The surface covered by this nanobody lay mainly across neighbouring strands of its target, an S-protein homolog from Citrus, and extended onto nearby loops. It offered a mixture of aromatic rings, polar groups and charges of both signs.

Target sequence: MSSGQEIRYFPGLRTTFDEYIINGINSSDKPLFIHCQSRDDDLGEHYLKAGEDFHWHFWVNFFRTTLFFCHMKWEDKETRFDVFTAGKEGKKCDKTGNVYWLVQESGFYLSDDKSSWSKQYDWP

Starting nanobody: EVKLVESGGGLVQPGGSLRLSCAASGSSISDYIMGWYRQTPGKQRDLVADILPSGGTFYGDSVKGRFTISRDNTKNTVYLQMNSLKPEDTAVYYCYGQLPGRPRYWGQGTQVTVSS

Predicted complex (target, then binder):
């Protein structure tokens, strides 16, 4: 019995995902601040130690407008971007249902399996 | 390069409303994070609100529920509707624009003064 059992709307479209924001900055003892939200939910402020993650489970609505976005700060660096849209992360991660964001000093990396990473952004 | 020009600041009584505008030129803002910071003398700039290209918004705790950020990409403009203004909202308000992973562009600032 599993609350995370896969359900699909119409051929190949996944309805649920797990999202992870991972502090991969191992060169420092300074925490990574994150504040993630959707349109309807504020997931709270979190300070992640090196190697920690923050994760949550969610539904993608029928119209595929589900959106999560995060504010991230580390030391004097700060950025904001979308961490989930159905058209980008949803498609890339549809096979596994897992969306992994690895935050490193060099930037922000996206993966669906923690094995193959694609750099999406630099810190500004 | 994008250039940002704020307008709509002024003097208003407590409980009043103002609408700030930030007009962009040089590039379309459709891919930019757009937003507002404010600064009082002797303090660092504080986030007021911003809006991502996707429409996701962030608000500072002190303005949540009173201020609303919006964007109109066809007019290359971002707006800040400020309701229920308090003396504590008195500050210079700066518009900013930022492509993800790139440095911010700043406007020149517009003064908002809330005083009876």
């Amino acid at each position: 019995m599993s609350s995370g059992q896969e359900i699909r709307y119409f051929p190949g479209l996944r309805t649920t995902f797990d999202e992870y924001i991972i502090n991969g900055i191992n060169s420092s003892d300074k925490p990574l601040f994150i504040h993630c939200q959707s349109r309807d939910d504020d997931l709270g402020e979190h300070y992640l130690k090196a190697g920690e993650d923050f994760h949550w489970h969610f539904w993608v609505n029928f119209f595929r407008t589900t959106l999560f976005f995060c504010h991230m700060k580390w030391e004097d660096k700060e950025t904001r971007f979308d961490v989930f849209t159905a058209g980008k992360e949803g498609k890339k991660c549809d096979k596994t249902g897992n969306v992994y964001w690895l935050v490193q000093e060099s930037g922000f990396y996206l993966s669906d399996d923690k094995s193959s990473w694609s750099k999406q952004y630099d810190w500004p | 390069e994008v250039k940002l020009v704020e307008s709509g600041g002024g003097l208003v009584q407590p409980g009043g409303s103002l609408r700030l505008s930030c007009a962009a030129s040089g590039s379309s803002i459709s891919d930019y994070i757009m937003g507002w910071y404010r600064q009082t003398p002797g303090k660092q700039r504080d986030l007021v609100a911003d809006i991502l290209p996707s429409g996701g918004t962030f608000y500072g705790d002190s303005v949540k529920g009173r201020f609303t950020i919006s964007r109109d990409n066809t007019k290359n403009t971002v707006y800040l509707q400020m309701n229920s203004l308090k003396p504590e909202d008195t500050a210079v308000y700066y518009c900013y624009g930022q492509l993800p992973g790139r440095p911010r562009y700043w406007g020149q600032g517009t003064q908002v003064t809330v005083s009876s």

Residues are numbered sequentially along each chain, without an antibody numbering scheme. All structures were computed and all outcomes inferred from them, with nothing measured.

At the outset, the binder's Ile33, Tyr37, Leu47 and Asp50 gathered around target Arg80. Other residues of the CDR2 loop lay against the adjacent strands, while CDR3 reached target Glu78 and Tyr121. Each mutant carried one change to the binder and was compared with the baseline, the best design up to that point.

## Mutant 1: Leu52Arg

Leu52 in CDR2 rested against target Arg80, Phe81 and Asp82. Arginine here was predicted to impair binding, and no reliable pose emerged. Although it might have paired with Asp82, its length and a positive charge beside Arg80 probably counted against it.

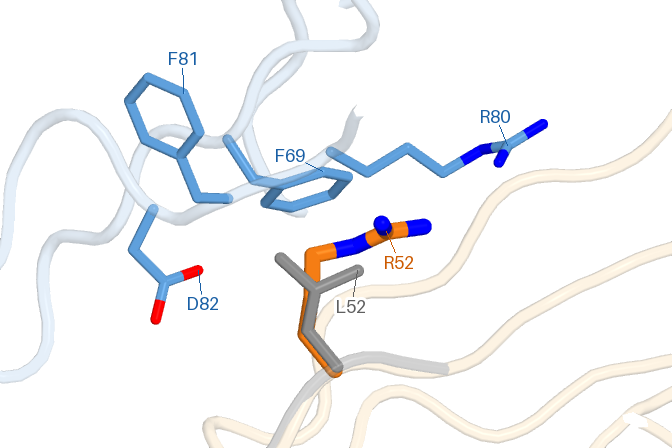
Leu52Arg laid onto the baseline pose near target Arg80, Phe81 and Asp82, with the old side chain gray, the new one orange and target residues blue. Here and below, any dashes link polar atoms that lie close in one sampled model; the discussion ignores those that don't recur across predictions.

## Mutant 2: Asp50Tyr

Asp50 in CDR2 lay against target Arg80 and formed a salt bridge with it. The change to tyrosine was predicted to be harmful, and left the binder's placement uncertain. A neutral ring can stack on arginine but cannot balance its charge, a likely explanation.

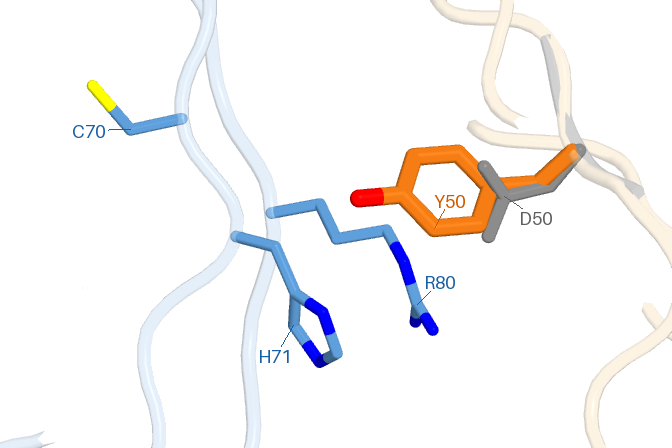
Asp50Tyr superimposed on the baseline pose, with target Cys70, His71 and Arg80.

## Mutant 3: Thr57Gly

Thr57 in CDR2 only grazed target Gln37 and Phe69. Glycine was predicted to destabilize the complex, which could no longer be modelled with confidence. Such light contacts hardly explained this, but glycine may have made the loop too flexible.

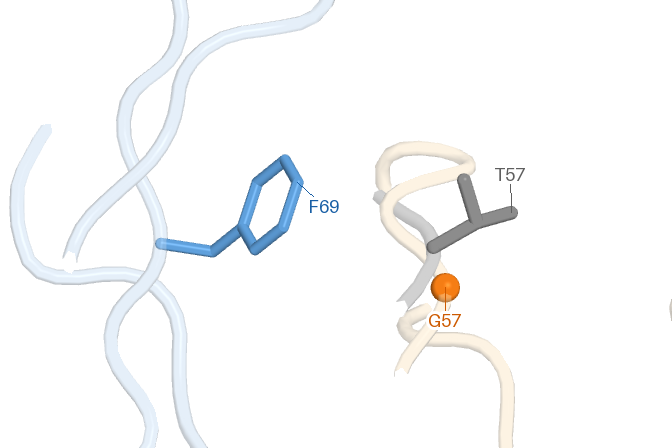
Thr57Gly beside target Phe69.

## Mutant 4: Phe58Glu

Phe58 in CDR2 covered target Gln37, Phe69, Cys70, His71 and Arg80. Substituting glutamate was predicted to be damaging. No dependable arrangement was found, suggesting that a negative charge near Arg80 could not make up for the ring's broad packing.

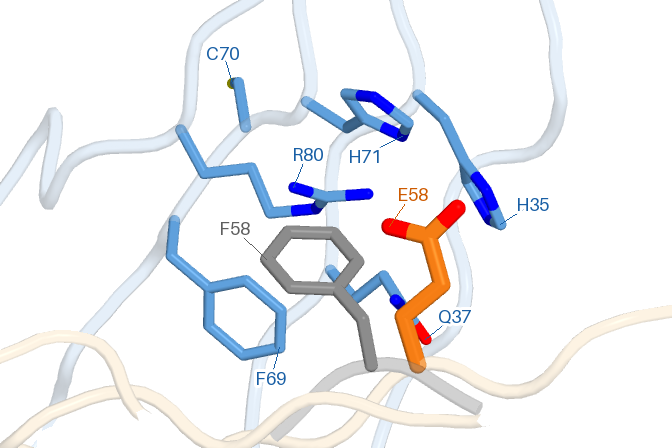
Phe58Glu among target Gln37, Phe69, His71 and Arg80.

## Mutant 5: Phe58Trp

The same phenylalanine, spanning target Gln37, Phe69, Cys70, His71 and Arg80, was replaced by tryptophan. This was predicted to be advantageous, and the mutant became the baseline. Trp58 kept those partners and also reached target His35, so its larger ring system probably covered the patch more fully.

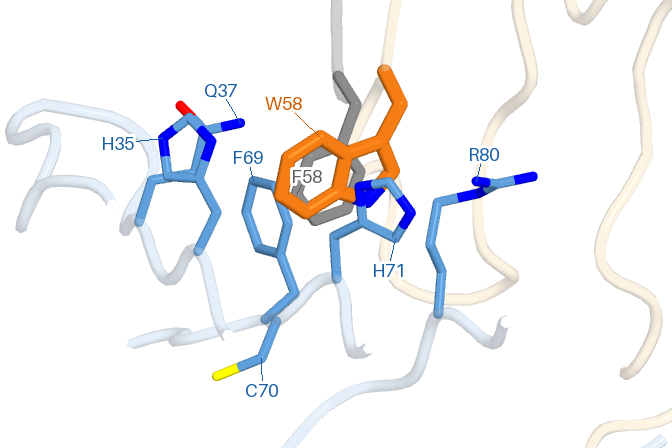
Phe58Trp with target His35, Gln37, Phe69, His71 and Arg80.

## Mutant 6: Gln98Trp

Gln98 in CDR3 brushed Pro124, the target's last residue. Tryptophan in its place was predicted to be very harmful, and gave no trustworthy pose. The bulky ring may have crowded the target's tail or disturbed CDR3 itself.

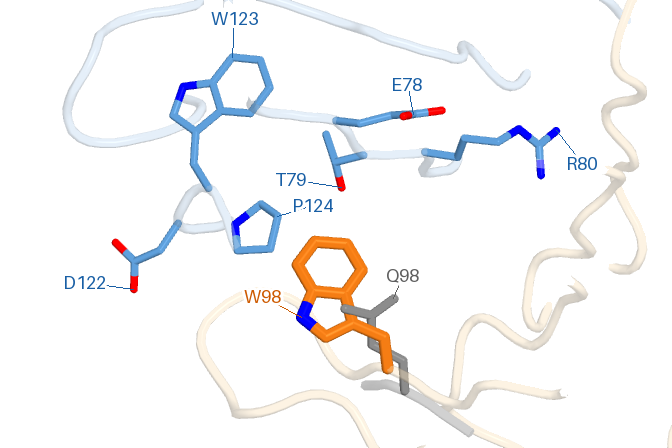
Gln98Trp near target Arg80, Trp123 and Pro124.

## Mutant 7: Arg104Lys

In the baseline, Arg104 of CDR3 held its positive charge close to that of target Arg80. Lysine was predicted to improve binding and was carried forward. Lys104 made no persistent contact with the target. Since it too is positive, the gain probably came from moving the charge away and easing repulsion.

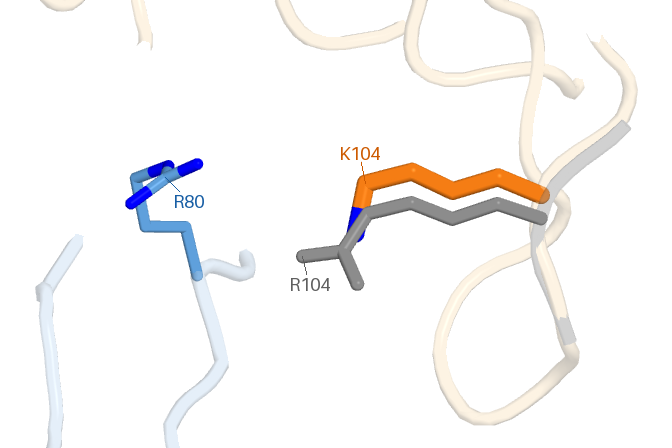
Arg104Lys and target Arg80.

## Mutant 8: Trp58Tyr

Trp58 lay across target His35, Gln37, Phe69, Cys70, His71 and Arg80. Exchanging it for tyrosine was predicted to destabilize the complex greatly. The pose became uncertain, although phenylalanine had supported one earlier. Besides offering a smaller ring than tryptophan, tyrosine may have placed its hydroxyl where no partner was available.

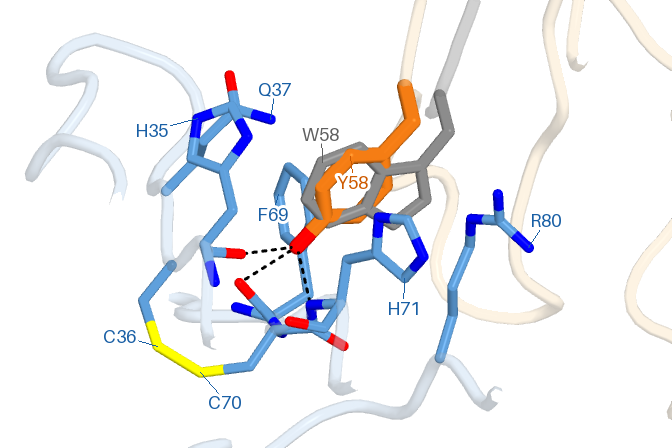
Trp58Tyr against target His35, Gln37, Phe69 and His71.

## Mutant 9: Leu52Phe

Leu52 now nestled against target Phe69, Phe81 and Asp82. Phenylalanine was predicted to be severely damaging, with no convincing complex obtained. As both this hydrophobic ring and arginine fared worse than leucine, limited room seemed the likeliest common cause.

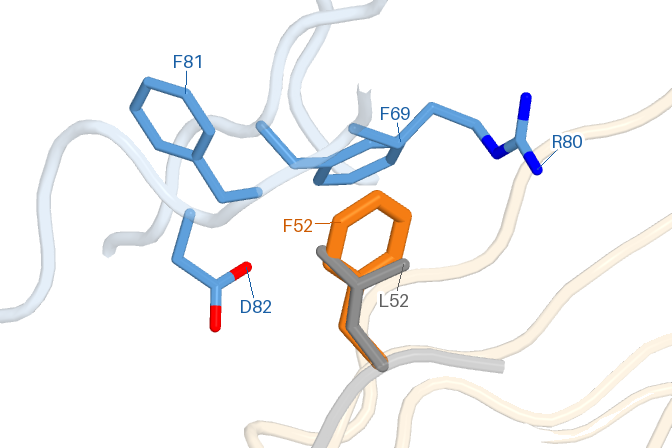
Leu52Phe amid target Phe69, Arg80, Phe81 and Asp82.

## Mutant 10: Gly56Ser

Gly56 in CDR2 made glancing contact with target Leu67 and Phe69. Serine was predicted to impair binding sharply, and the binder could not be placed reliably. Glycine permits backbone angles that strain other residues, and this turn may have needed them.

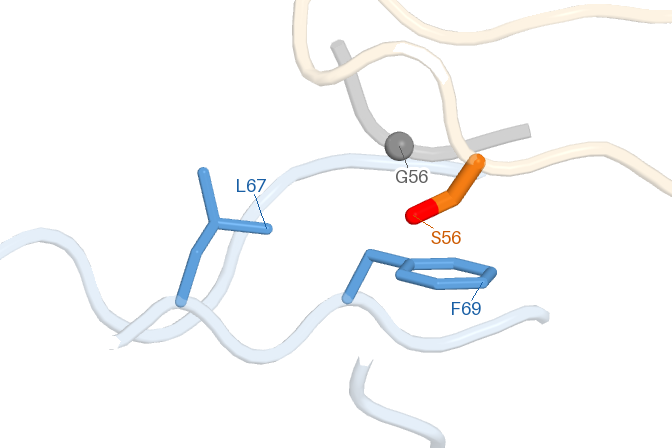
Gly56Ser next to target Leu67 and Phe69.

## Mutant 11: Asp50Pro

Asp50, still paired with target Arg80, was changed to proline. The mutant was predicted to be highly damaging and yielded no credible pose. As with tyrosine, the lost salt bridge was the probable cause, perhaps compounded by proline's distortion of the backbone.

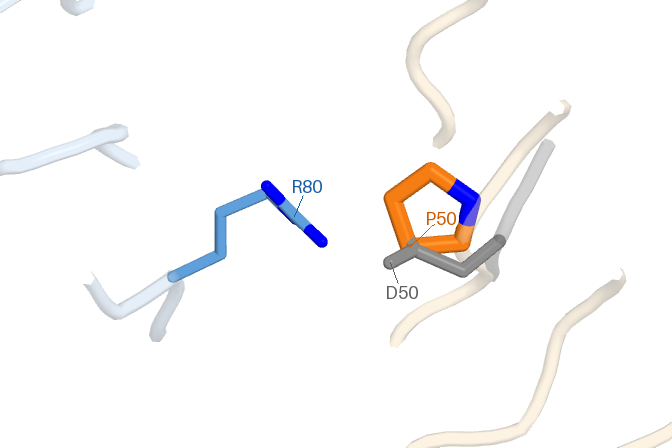
Asp50Pro overlaid on the baseline pose beside target Arg80.

## Mutant 12: Gly101Val

Gly101 in CDR3 skimmed the target's tail, from Tyr121 to Pro124. Introducing valine was predicted to destabilize the complex markedly. No well-defined pose remained, possibly because a branched side chain could not fit so close to the tail.

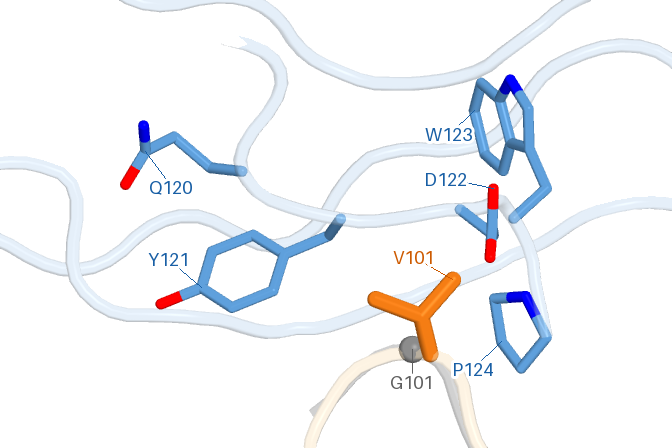
Gly101Val laid onto the baseline pose, along target Gln120 to Pro124.

## Mutant 13: Trp58Asp

Aspartate replaced Trp58 on the patch formed by target His35, Gln37, Phe69, Cys70, His71 and Arg80. It was predicted to be very harmful, leaving the binding mode unresolved. Like glutamate, this small, charged residue presumably could not cover so wide a surface.

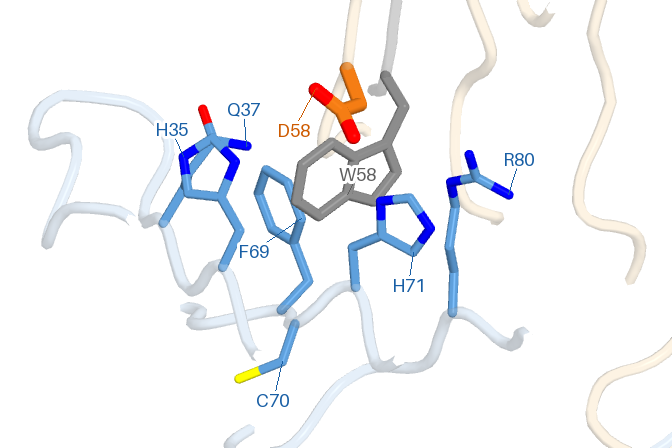
Trp58Asp facing target His35, Phe69, His71 and Arg80.

## Mutant 14: Asp50Phe

Phenylalanine took the place of Asp50, the salt-bridge partner of target Arg80. This was predicted to impair binding severely, and no reliable complex resulted. Tyrosine, proline and phenylalanine all lack a negative charge, which pointed to the ion pair as the feature that mattered.

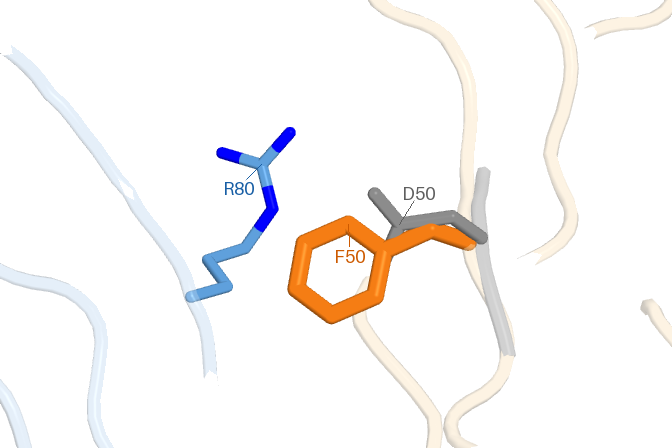
Asp50Phe superimposed on the baseline pose, with target Arg80.

## Mutant 15: Gly101Arg

Gly101, in light contact with target Tyr121, Asp122, Trp123 and Pro124, was changed to arginine. The change was predicted to be strongly damaging, and the pose was left in doubt despite a potential partner in Asp122. Together with valine, this suggested a need for glycine's small size or backbone freedom.

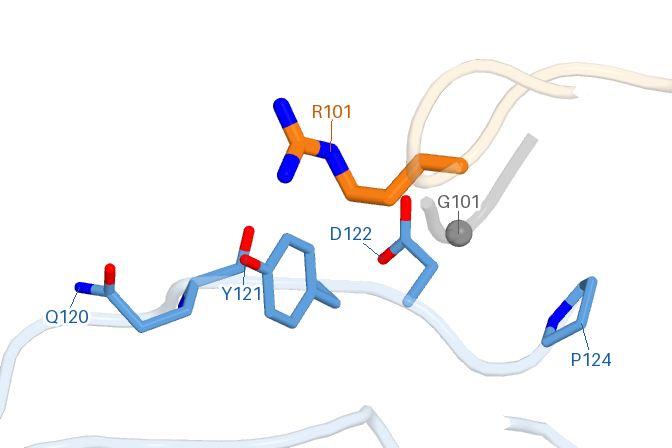
Gly101Arg overlaid on the baseline pose near target Tyr121, Asp122 and Pro124.

## Mutant 16: Pro100Val

Pro100 in CDR3 leaned on target Tyr121. Valine was predicted to stabilize the complex greatly, and this mutant became the baseline. Val100 retained Tyr121 and added target Phe81. Its branched hydrocarbon probably fitted against both rings, and removing proline may also have let the loop settle closer.

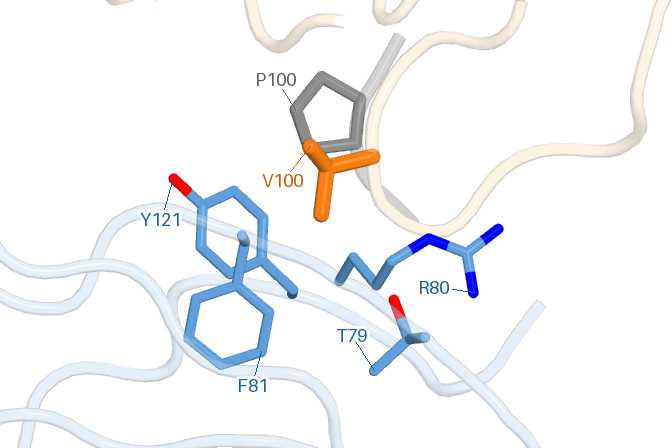
Pro100Val with target Arg80, Phe81 and Tyr121.

## Mutant 17: Gly56Ser

With Val100 present, Gly56 still just touched target Leu67 and Phe69, and serine was tried again. It was predicted to be very harmful, once more without a dependable pose. The gain in CDR3 apparently did not relieve a local constraint in CDR2.

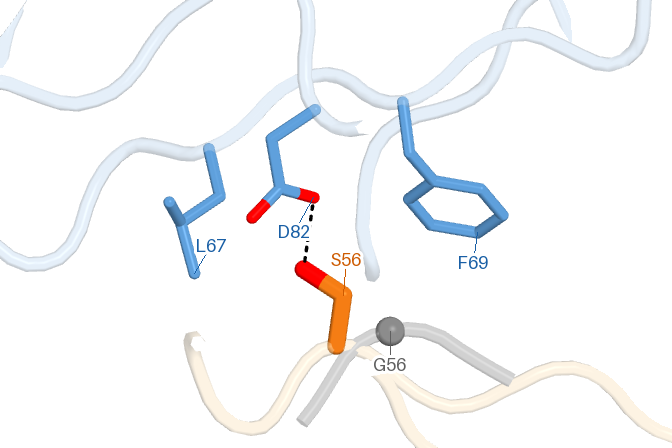
Gly56Ser near target Leu67, Phe69 and Asp82.

## Mutant 18: Trp58Met

Trp58, still covering target His35, Gln37, Phe69, Cys70, His71 and Arg80, was changed to methionine. This was predicted to destabilize the complex substantially. Met58 kept Phe69, Cys70, His71 and Arg80 but lost His35 and Gln37, and the backbone hydrogen bond between binder Thr57 and target Gln37 also disappeared. A slender, flexible chain probably could neither span the patch nor steady its neighbour.

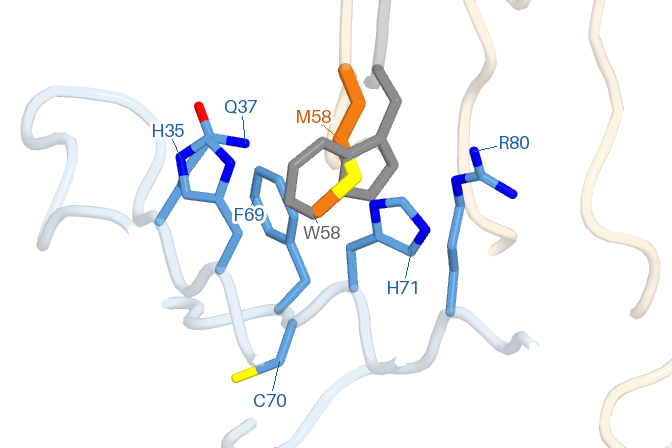
Trp58Met among target His35, Gln37, Phe69, His71 and Arg80.

## The resulting design

The best design was mutant 16, which combined Phe58Trp, Arg104Lys and Pro100Val. It was predicted to bind far better than the starting nanobody, and its interface was modelled with confidence.

Final nanobody: EVKLVESGGGLVQPGGSLRLSCAASGSSISDYIMGWYRQTPGKQRDLVADILPSGGTWYGDSVKGRFTISRDNTKNTVYLQMNSLKPEDTAVYYCYGQLVGRPKYWGQGTQVTVSS

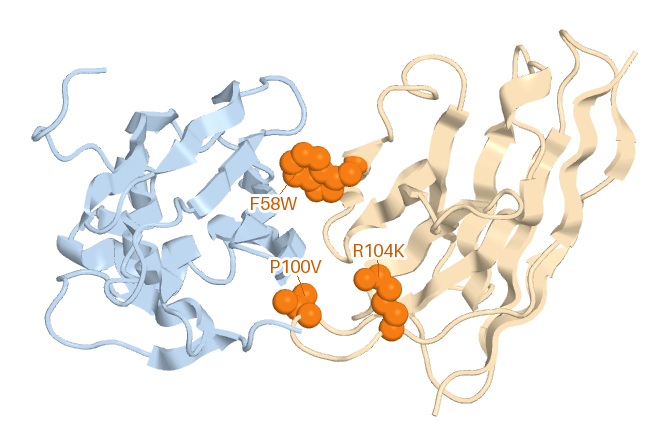
The whole final complex, with the target pale blue, the binder pale orange and the side chains that differ from the start as orange spheres.

Against this target, the predictions favored an interface carried chiefly by CDR2. They called for aspartate at binder position 50 to pair with target Arg80, a compact leucine at 52 against Phe81 and Asp82, and tryptophan at 58 to span His35, Gln37, Phe69, Cys70, His71 and Arg80. In CDR3, they preferred valine at 100, against target Phe81 and Tyr121.

Polar contacts completed the modelled interface. Binder Ser54, which was never varied, touched target Leu67 and formed hydrogen bonds with Asp82 and, through the backbone, Arg39. Binder Thr57 made a backbone hydrogen bond to target Gln37.

The predictions argued against losing the charge at binder position 50, enlarging 52 or 98, and using smaller or acidic residues at 58. They also favored keeping Gly56, Thr57 and Gly101, however slight some of their contacts appeared, and choosing lysine over arginine at 104, probably to keep positive charge away from target Arg80.